Scientist: This site mixes greasy helical side chains with exposed loop backbone and polar groups, so a binder has to cover the grease without leaving hydrogen-bonding partners stranded. The target is the class Ib ribonucleoside-diphosphate reductase glutaredoxin subunit from Paenibacillaceae, and the binder is an antibody Fv, numbered sequentially along each chain.

Target sequence: MSIKVYWREHCSQCKSVIEYFEEKKLPVDTIDVTYDQDKFQEMLSLGGIATPLIVIGEHVIHSFDRQKLDRMLEGVH

Starting design: VH: QVQLVQSGGGVVQPGRSLKLSCLASGYAISKEVMNWVKQRPGRGLEWIGRIFGEKAVTHYNQDFKDRFTISRDKSKNTLYLQMNSLRPEDTAVYYCARLDFWLFDDWGQGTLVTVSS VL: DIQMTQSPSTLSASVGDRVTITCKASENIDDYLSWYQQKPGKAPKLLIYGASSLYTGVPSRFSGSGSGTDFTLTISSLQPDDFATYYCGQLYSLPVTFGQGTKVEVK

A model of the two together, with the target as the first chain:
């Protein structure tokens, strides 16, 4: 099981997502797309448009919703 | 200078096809995220789709997926929109654009397509 | 698809007025909202991204606010160059969708 968060500078929702996983004490691979076109296009290939994009295992989440994430972490782990 | 110059529009009859061109200068379109956007007269904007990456990955608005195809030619640094089975509601200005959410906002000048009998 | 509804459709204003345009999303889009300005015969130009961040070169009289479903573009003191049509667009999920536009015209 892996958790990835694609993020950029000046993205307040990105901060909220990263803080959520820190609160849960879960390891997260944070991927900065601010000035990295390869990483940005990697995010787009998953169906992303803007940051944050959250990937939990094989699930791609385009929104930050605490209740949805709580349910997914129960099901994925 | 970064520039997108569009061509290929015109007046066509319903059921016909057109291929719009968008020539880029100042950067390589094969390394960028390129988009097509439709605007009907006096109406808002509709996103058609995008193309990006070495493998020319495409994503489409489902409203256009069955009749419109986005492609590019790396050697000519040109983006294309193939429009098939044209209908009167396809009458619009079509824009090509390099878009993201914070850095790029580069648009072509627009190409008018008129579908009329 | 996420529908974006702007109000008003048309707004008459004078130079120096405070102008407020609203945009409502049919579902939660967090702050994944951009504002564009378009003048007749020209391509749109990005003004605001991330609901509230100014795009490079945009005058500080433009500001954006909101999150979730309700968003606002404000022009604090309207200038002659600001008479144009304004669009909001959501960048939360594909397909990208836009509001129908708000025309700001001379009173």
């Amino acid at each position: 099981m892996s958790i990835k968060v694609y993020w950029r500078e000046h993205c307040s929702q990105c901060k909220s997502v990263i803080e959520y996983f820190e609160e849960k004490k879960l390891p997260v691979d944070t991927i900065d797309v601010t000035y990295d076109q390869d990483k940005f296009q990697e995010m787009l290939s998953l169906g992303g448009i803007a940051t944050p994009l959250i990937v939990i295992g094989e699930h791609v989440i385009h929104s930050f919703d605490r209740q949805k994430l709580d349910r997914m972490l129960e099901g994925v782990h | 200078q970064v520039q997108l110059v569009q061509s290929g529009g015109g007046v066509v009859q319903p059921g016909r096809s057109l291929k719009l061109s968008c020539l880029a200068s100042g950067y390589a379109i094969s390394k960028e995220v390129m988009n097509w956007v439709k605007q009907r007269p006096g109406r808002g904007l509709e996103w058609i789709g995008r193309i990006f990456g070495e493998k020319a990955v495409t994503h489409y608005n489902q409203d256009f997926k069955d009749r419109f195809t986005i492609s590019r030619d790396k050697s000519k640094n040109t983006l294309y929109l193939q429009m098939n089975s044209l209908r009167p509601e396809d009458t619009a200005v079509y824009y090509c654009a390099r878009l993201d959410f914070w850095l790029f906002d580069d648009w072509g000048q627009g190409t008018l397509v008129t579908v009329s009998s | 698809d996420i529908q974006m509804t702007q109000s008003p459709s048309t707004l008459s204003a004078s130079v120096g007025d405070r102008v407020t345009i609203t945009c409502k999303a049919s579902e939660n889009i967090d702050d994944y909202l951009s504002w564009y300005q378009q003048k007749p015969g020209k391509a749109p130009k990005l003004l605001i991204y991330g609901a509230s961040s100014l795009y490079t070169g945009v005058p500080s009289r433009f500001s954006g606010s909101g999150s979730g479903t309700d968003f606002t573009l404000t022009i604090s003191s309207l200038q002659p160059d600001d008479f144009a049509t304004y669009y909001c667009g959501q960048l939360y999920s594909l397909p990208v969708t836009f509001g129908q536009g708000t025309k700001v015209e001379v009173k």

Colleague: The structures and outcomes are all computed, with each effect on binding judged from a modelled interface rather than measured. Each trial is compared with the template, the best design so far.

Scientist: The first trial is light-chain L91N, in CDR-L3. The leucine rests against target Ile49. What happens?

Colleague: The replacement is computed to be unfavorable, and no reliable pose emerges. A polar amide is probably a poor partner for the isoleucine's hydrocarbon, so Leu91 stays.

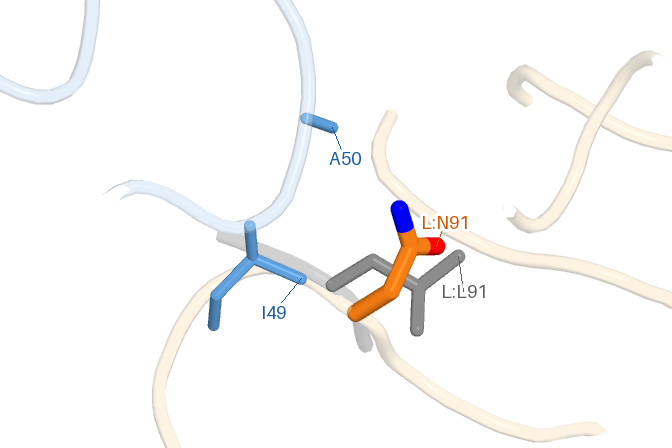
Light-chain L91N beside target Ile49 and Ala50, with the old side chain gray, the new one orange and target residues blue, as in all the close-ups. Throughout, dashed lines are the polar contacts of just the one model drawn; a bond that most other predictions lack is treated as absent in the text.

Scientist: What about light-chain S93L? That serine only grazes target Ile49.

Colleague: It is computed to be neutral. The leucine reaches target His62, while light-chain Tyr49 loses contact with target Arg8. The changes may offset each other, or both may matter little. We keep serine.

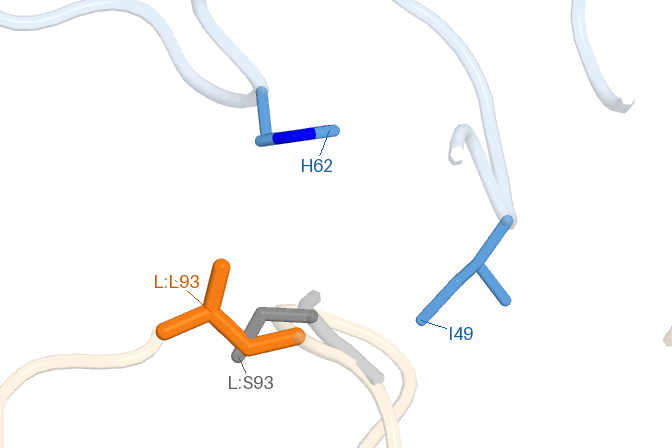
Light-chain S93L with target Ile49 and His62.

Scientist: In CDR-H3, heavy-chain Phe101 lies against target Ile49. How does F101P fare?

Colleague: That one is computed to be strongly favorable and becomes the template. Proline sits on target Phe40, heavy-chain Trp102 gains packing on target Ile49 and a hydrogen bond to its backbone, and light-chain Asp31 forms a salt bridge with target Arg8. Heavy-chain Val33 and Asp100 lose target Phe40, and light-chain Tyr32 loses target Pro52. With so much shifting, the benefit may come from reseating the loop more than from proline's own contact.

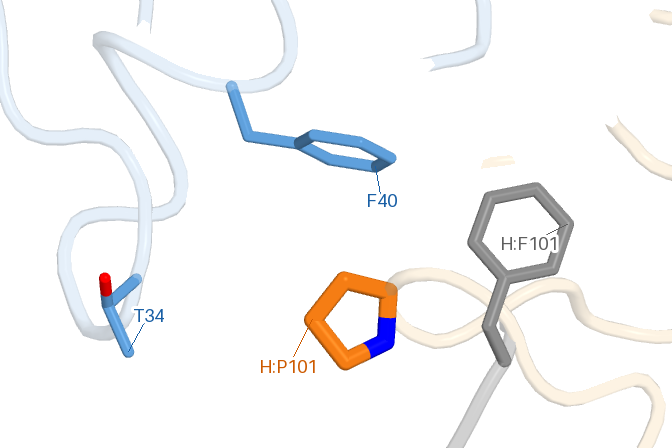
Heavy-chain F101P with target Thr34 and Phe40, the old binder laid onto the new pose.

Scientist: Next are light-chain D30K and Y32I together, in CDR-L1. Asp30 touches target Gln13. Tyr32 packs against target Arg8 and Ala50, and hydrogen-bonds to target Arg8 and Thr51, including the threonine's backbone.

Colleague: The pair is computed to be strongly unfavorable, with no dependable pose, and is dropped. Isoleucine's side chain cannot make those hydrogen bonds, and lysine reverses a charge on a loop facing the target's arginine. Either could be responsible.

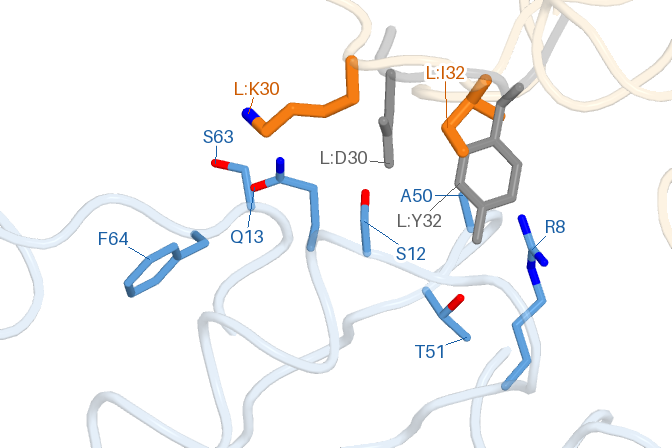
Light-chain D30K and Y32I with target residues including Arg8, Gln13, Ala50 and Thr51.

Scientist: What about heavy-chain F52I with D100Y? Phe52, in CDR-H2, covers Gln41, Leu44 and Ser45 on a target helix, while Asp100 just brushes target Gln37.

Colleague: Together they are computed to be favorable, and both enter the template. Ile52 keeps target Gln41 and Leu44, and Tyr100 packs against target Gln37. Heavy-chain Val57 and His59 now reach target Ser45 and Gly47, respectively, though heavy-chain Gly53 loses its backbone hydrogen bond to target Gln41. The smaller isoleucine may let CDR-H2 settle closer, or the tyrosine may add useful surface. Neither can be credited alone.

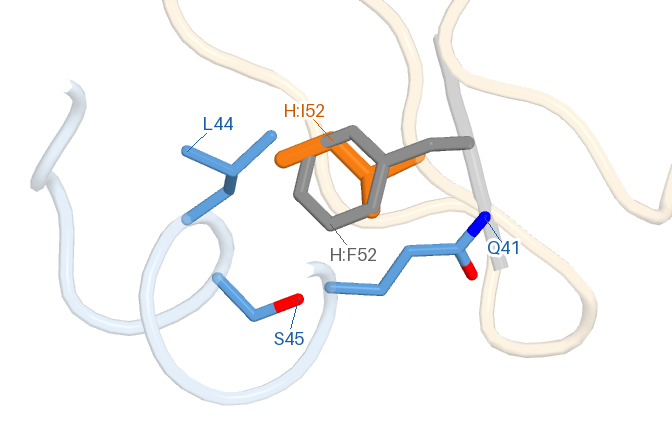
Heavy-chain F52I with target Gln41, Leu44 and Ser45.

Scientist: Then come heavy-chain K31I and G53T. Lys31, in CDR-H1, hydrogen-bonds through its backbone to target Gln41, which Gly53 hardly touches.

Colleague: This combination is computed to be unfavorable, so the template stands. Ile31 makes backbone hydrogen bonds to both target Gln37 and Gln41, while Thr53 has no stable contact. The contacts don't explain the loss, although replacing glycine with a branched residue could strain the loop.

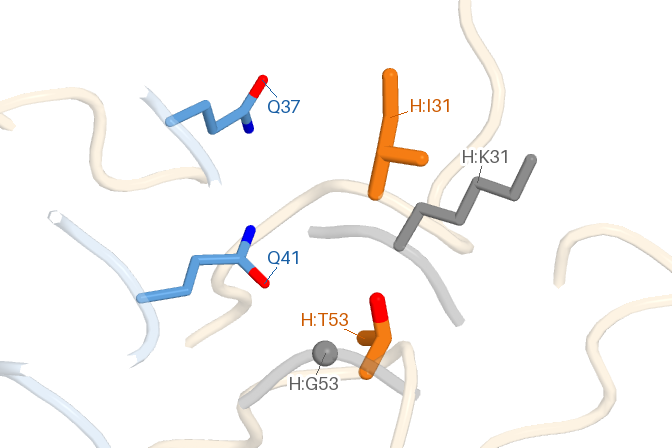
Heavy-chain K31I and G53T with target Gln37 and Gln41.

Scientist: Light-chain Leu94 also leans on target Ile49. What does L94Y do?

Colleague: Its effect is computed to be strongly unfavorable. The tyrosine only skims target Gly47 and Ile49, heavy-chain His59 loses that glycine, and heavy-chain Trp102 stops packing on the isoleucine. The long, flat ring probably fits poorly and disturbs its neighbors. Leucine remains.

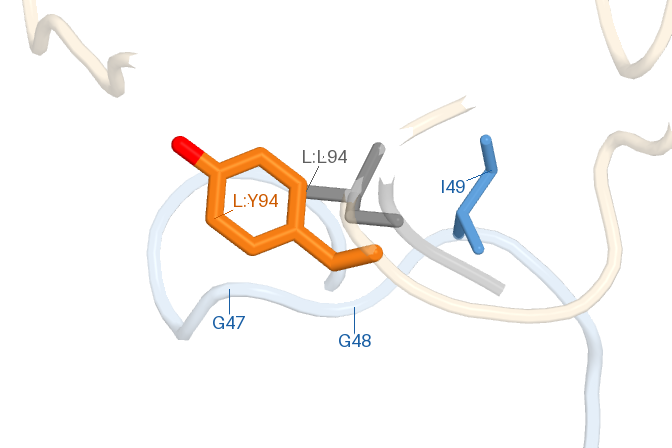
Light-chain L94Y with target Gly47, Gly48 and Ile49.

Scientist: And light-chain Y92F? In this template the tyrosine makes only glancing contact with target Gln13, Ile49, Ala50 and Ser63.

Colleague: Removing the hydroxyl is computed to be neutral. Phenylalanine lies against target Ala50 and Ser63, which suggests the hydroxyl contributes little here. The template keeps tyrosine.

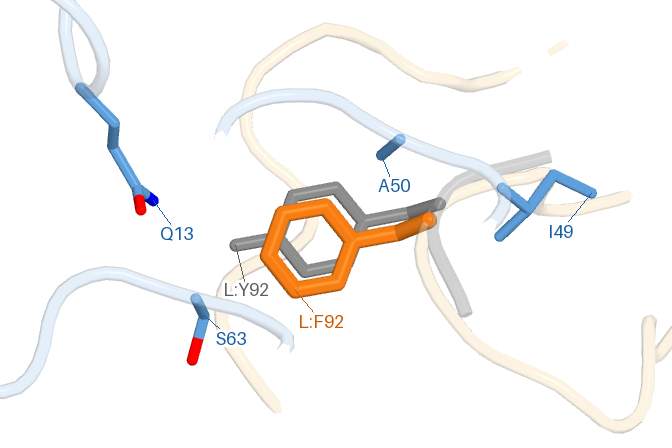
Light-chain Y92F with target Gln13, Ile49, Ala50 and Ser63.

Scientist: Now take heavy-chain W102D with light-chain L91Y. Trp102 spans target Arg8, Val33, Phe40, Ile49 and Thr51 and hydrogen-bonds to the backbone of that isoleucine, which Leu91 also contacts.

Colleague: The two are computed to be unfavorable and are not kept. Asp102 finds no lasting contact, and heavy-chain Pro101 loses target Phe40, while Tyr91 still packs against target Ile49. I suspect the small carboxylate, a poor substitute for an indole on a largely nonpolar patch, but this trial doesn't isolate it.

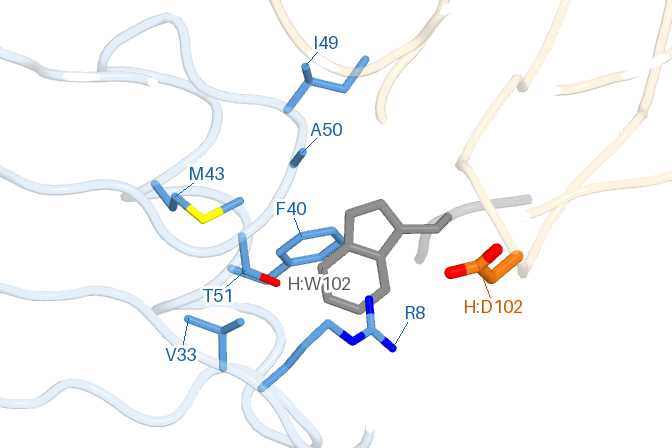
Heavy-chain W102D with target residues including Arg8, Val33, Phe40, Ile49 and Thr51.

Scientist: Heavy-chain Arg50, in CDR-H2, lies against target Leu44 and hydrogen-bonds to the backbone of both Leu44 and Gly48 of the target. What comes of R50K?

Colleague: Although the charge is preserved, it is computed to be strongly unfavorable. Lysine scarcely reaches either residue. Arginine's broad guanidinium can donate to two separated carbonyls at once, a geometry that lysine's single amino group apparently cannot match. Arg50 stays.

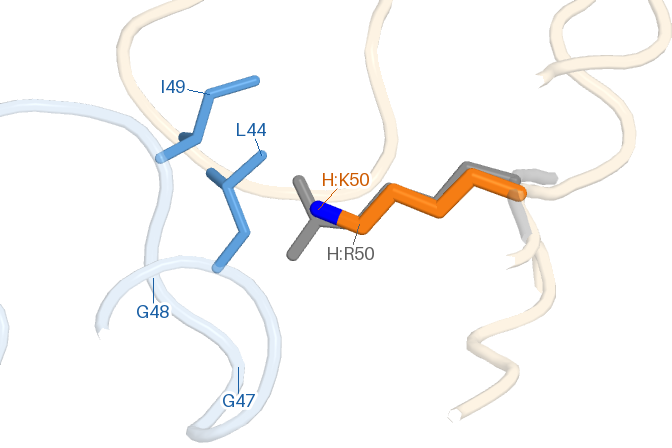
Heavy-chain R50K with target Leu44, Gly47, Gly48 and Ile49.

Scientist: Suppose heavy-chain R50K comes with light-chain Y32R. Arg50 has those same contacts, and Tyr32 hydrogen-bonds to target Arg8 and Thr51 while resting on target Ala50.

Colleague: That pairing is also computed to be strongly unfavorable, yields no trustworthy pose and is set aside. An arginine facing target Arg8 could be repelled, but R50K is already costly alone, so we learn little about Y32R.

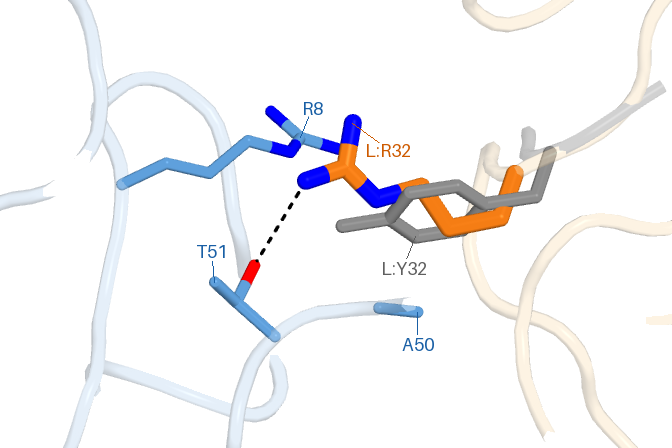
Light-chain Y32R with target Arg8, Ala50 and Thr51.

Scientist: What about heavy-chain W102A by itself? The tryptophan has its contacts with target Arg8, Val33, Phe40, Ile49 and Thr51.

Colleague: Trimming it is computed to be unfavorable, so tryptophan stays. Alanine touches only target Phe40, which heavy-chain Pro101 loses. With no charge introduced this time, the likely cost is the indole's broad coverage and its hydrogen bond, which would fit the aspartate result too.

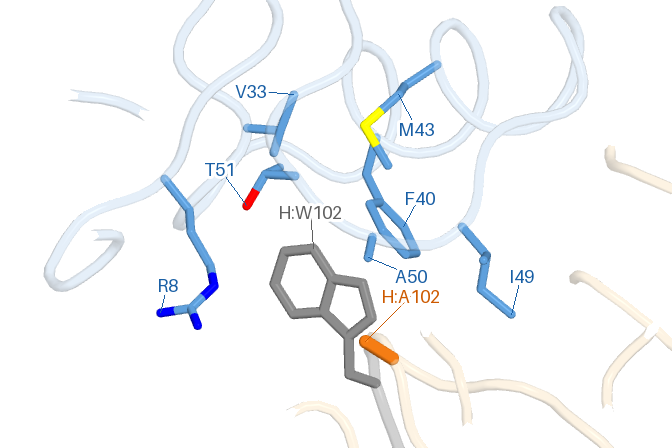
Heavy-chain W102A with target residues including Arg8, Val33, Phe40, Ile49 and Thr51.

Scientist: Heavy-chain Ile52 sits against target Gln41 and Leu44. How does I52Y turn out?

Colleague: It is computed to be strongly unfavorable, without a credible pose, and isoleucine is retained. Phenylalanine is accommodated here in earlier templates, so a ring alone is an incomplete explanation. The hydroxyl may lack room or a partner, or the current pose may leave less space.

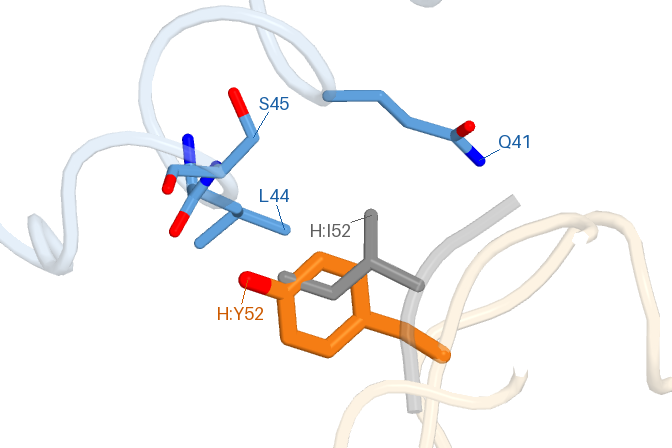
Heavy-chain I52Y with target Gln41, Leu44 and Ser45.

Scientist: Consider heavy-chain R50Y with L99V. Arg50 bridges the target backbone at Leu44 and Gly48, while Leu99, in CDR-H3, lightly touches target Phe40 and Leu44.

Colleague: These are computed to be unfavorable, and neither is carried forward. Tyr50 keeps the hydrogen bond to target Leu44 and packs against it and target Ile49, but loses the bond to target Gly48. Val99 has no persistent contact. Heavy-chain Ile52 gains target Ser45, and heavy-chain His59 bonds to the backbone of target Gly47. However, heavy-chain Trp102 stops packing on target Ile49 and Thr51, and light-chain Leu91 loses the isoleucine too. A hydroxyl probably replaces only part of arginine's bridge, though the valine may share the blame.

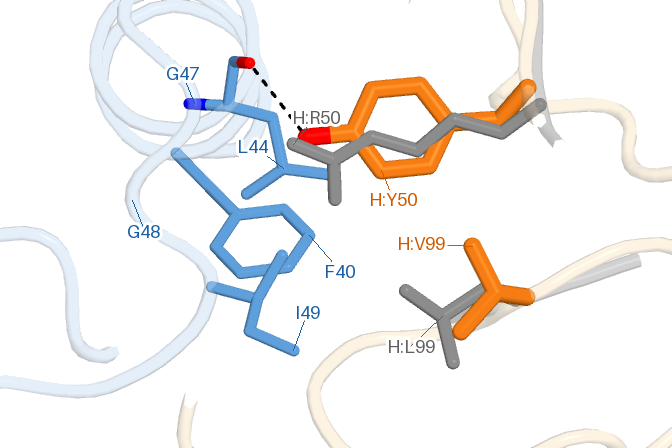
Heavy-chain R50Y and L99V with target Phe40, Leu44, Gly47, Gly48 and Ile49.

Scientist: And light-chain S93G, where the serine has only its faint contact with target Ile49?

Colleague: The change is computed to be neutral, and serine stays. Glycine grazes the same residue. Together with the leucine result, that suggests this side chain carries little of the interface.

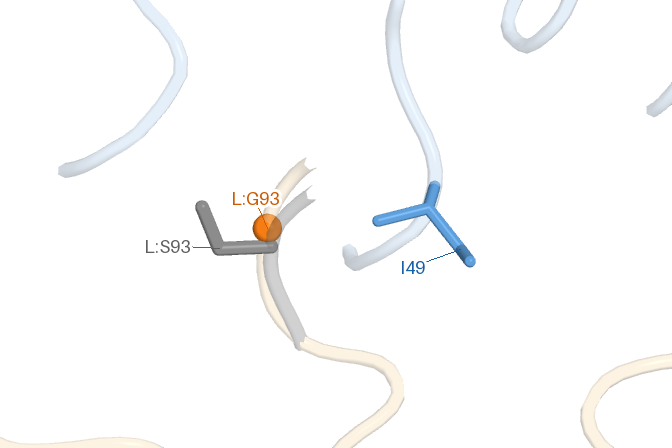
Light-chain S93G with target Ile49.

Scientist: Heavy-chain Pro101 rests on target Phe40. What happens with P101F, which restores the starting residue?

Colleague: It is computed to be strongly favorable and becomes the template. The ring now lies across target Tyr35, Asp36, Gln37 and Phe40, although heavy-chain Trp102 loses its packing on target Ile49. In the starting design, the same phenylalanine contacts that isoleucine instead. Its value seems to depend on context: with heavy-chain Ile52 and Tyr100 present, the loop may present the ring to a broader surface than proline can cover.

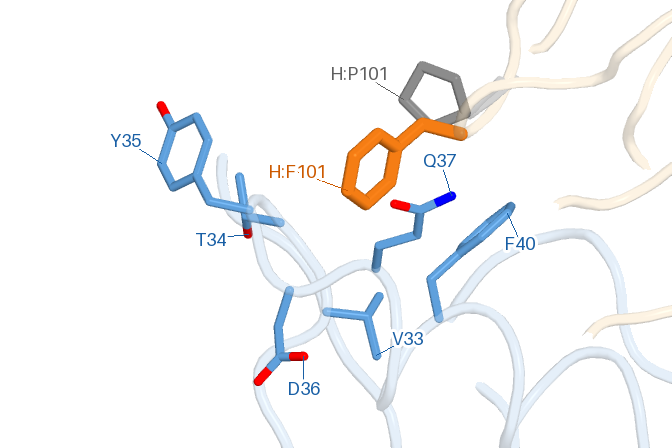
Heavy-chain P101F with target Val33, Thr34, Tyr35, Asp36, Gln37 and Phe40.

Scientist: Which design is best overall?

Colleague: This last template, which has a confidently modelled interface and is predicted to bind far better than the start. It differs only by heavy-chain F52I and D100Y. Tyr100 is not among its main contacts, so any help from that residue may be indirect.

Final design: VH: QVQLVQSGGGVVQPGRSLKLSCLASGYAISKEVMNWVKQRPGRGLEWIGRIIGEKAVTHYNQDFKDRFTISRDKSKNTLYLQMNSLRPEDTAVYYCARLYFWLFDDWGQGTLVTVSS VL: DIQMTQSPSTLSASVGDRVTITCKASENIDDYLSWYQQKPGKAPKLLIYGASSLYTGVPSRFSGSGSGTDFTLTISSLQPDDFATYYCGQLYSLPVTFGQGTKVEVK

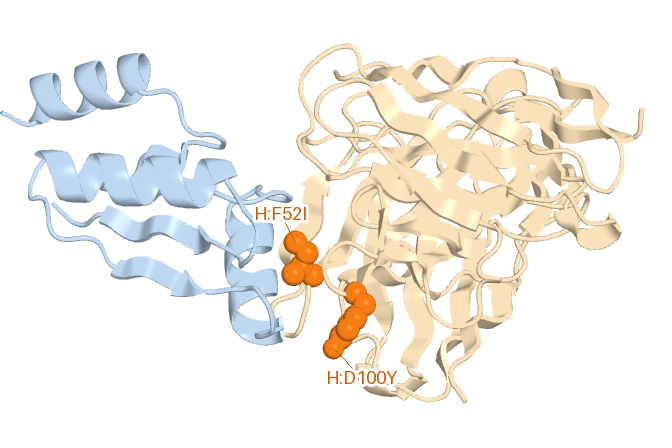
The whole final complex, with the target pale blue, the binder pale orange and the side chains that differ from the start as orange spheres.

Scientist: So what does this target want from a binder?

Colleague: The predictions favor arginine at heavy-chain 50, bridging the target backbone at Leu44 and Gly48, and tryptophan at heavy-chain 102, covering target Arg8, Val33, Phe40 and Thr51 while bonding to the backbone of target Ile49. They favor isoleucine at heavy-chain 52 against the target helix, paired with tyrosine at heavy-chain 100, and in that setting phenylalanine at heavy-chain 101.

Light-chain 91 and 94 do best as leucines against target Ile49. Light-chain Asp31 and Tyr32 supply the modelled polar contacts to target Arg8, with the tyrosine also bonding to target Thr51, though neither is tested alone. Light-chain 93 is tolerant, and light-chain 92 accepts either tyrosine or phenylalanine.

The predictions argue against lysine at heavy-chain 50, small residues at heavy-chain 102, asparagine at light-chain 91, and tyrosine at heavy-chain 52 or light-chain 94.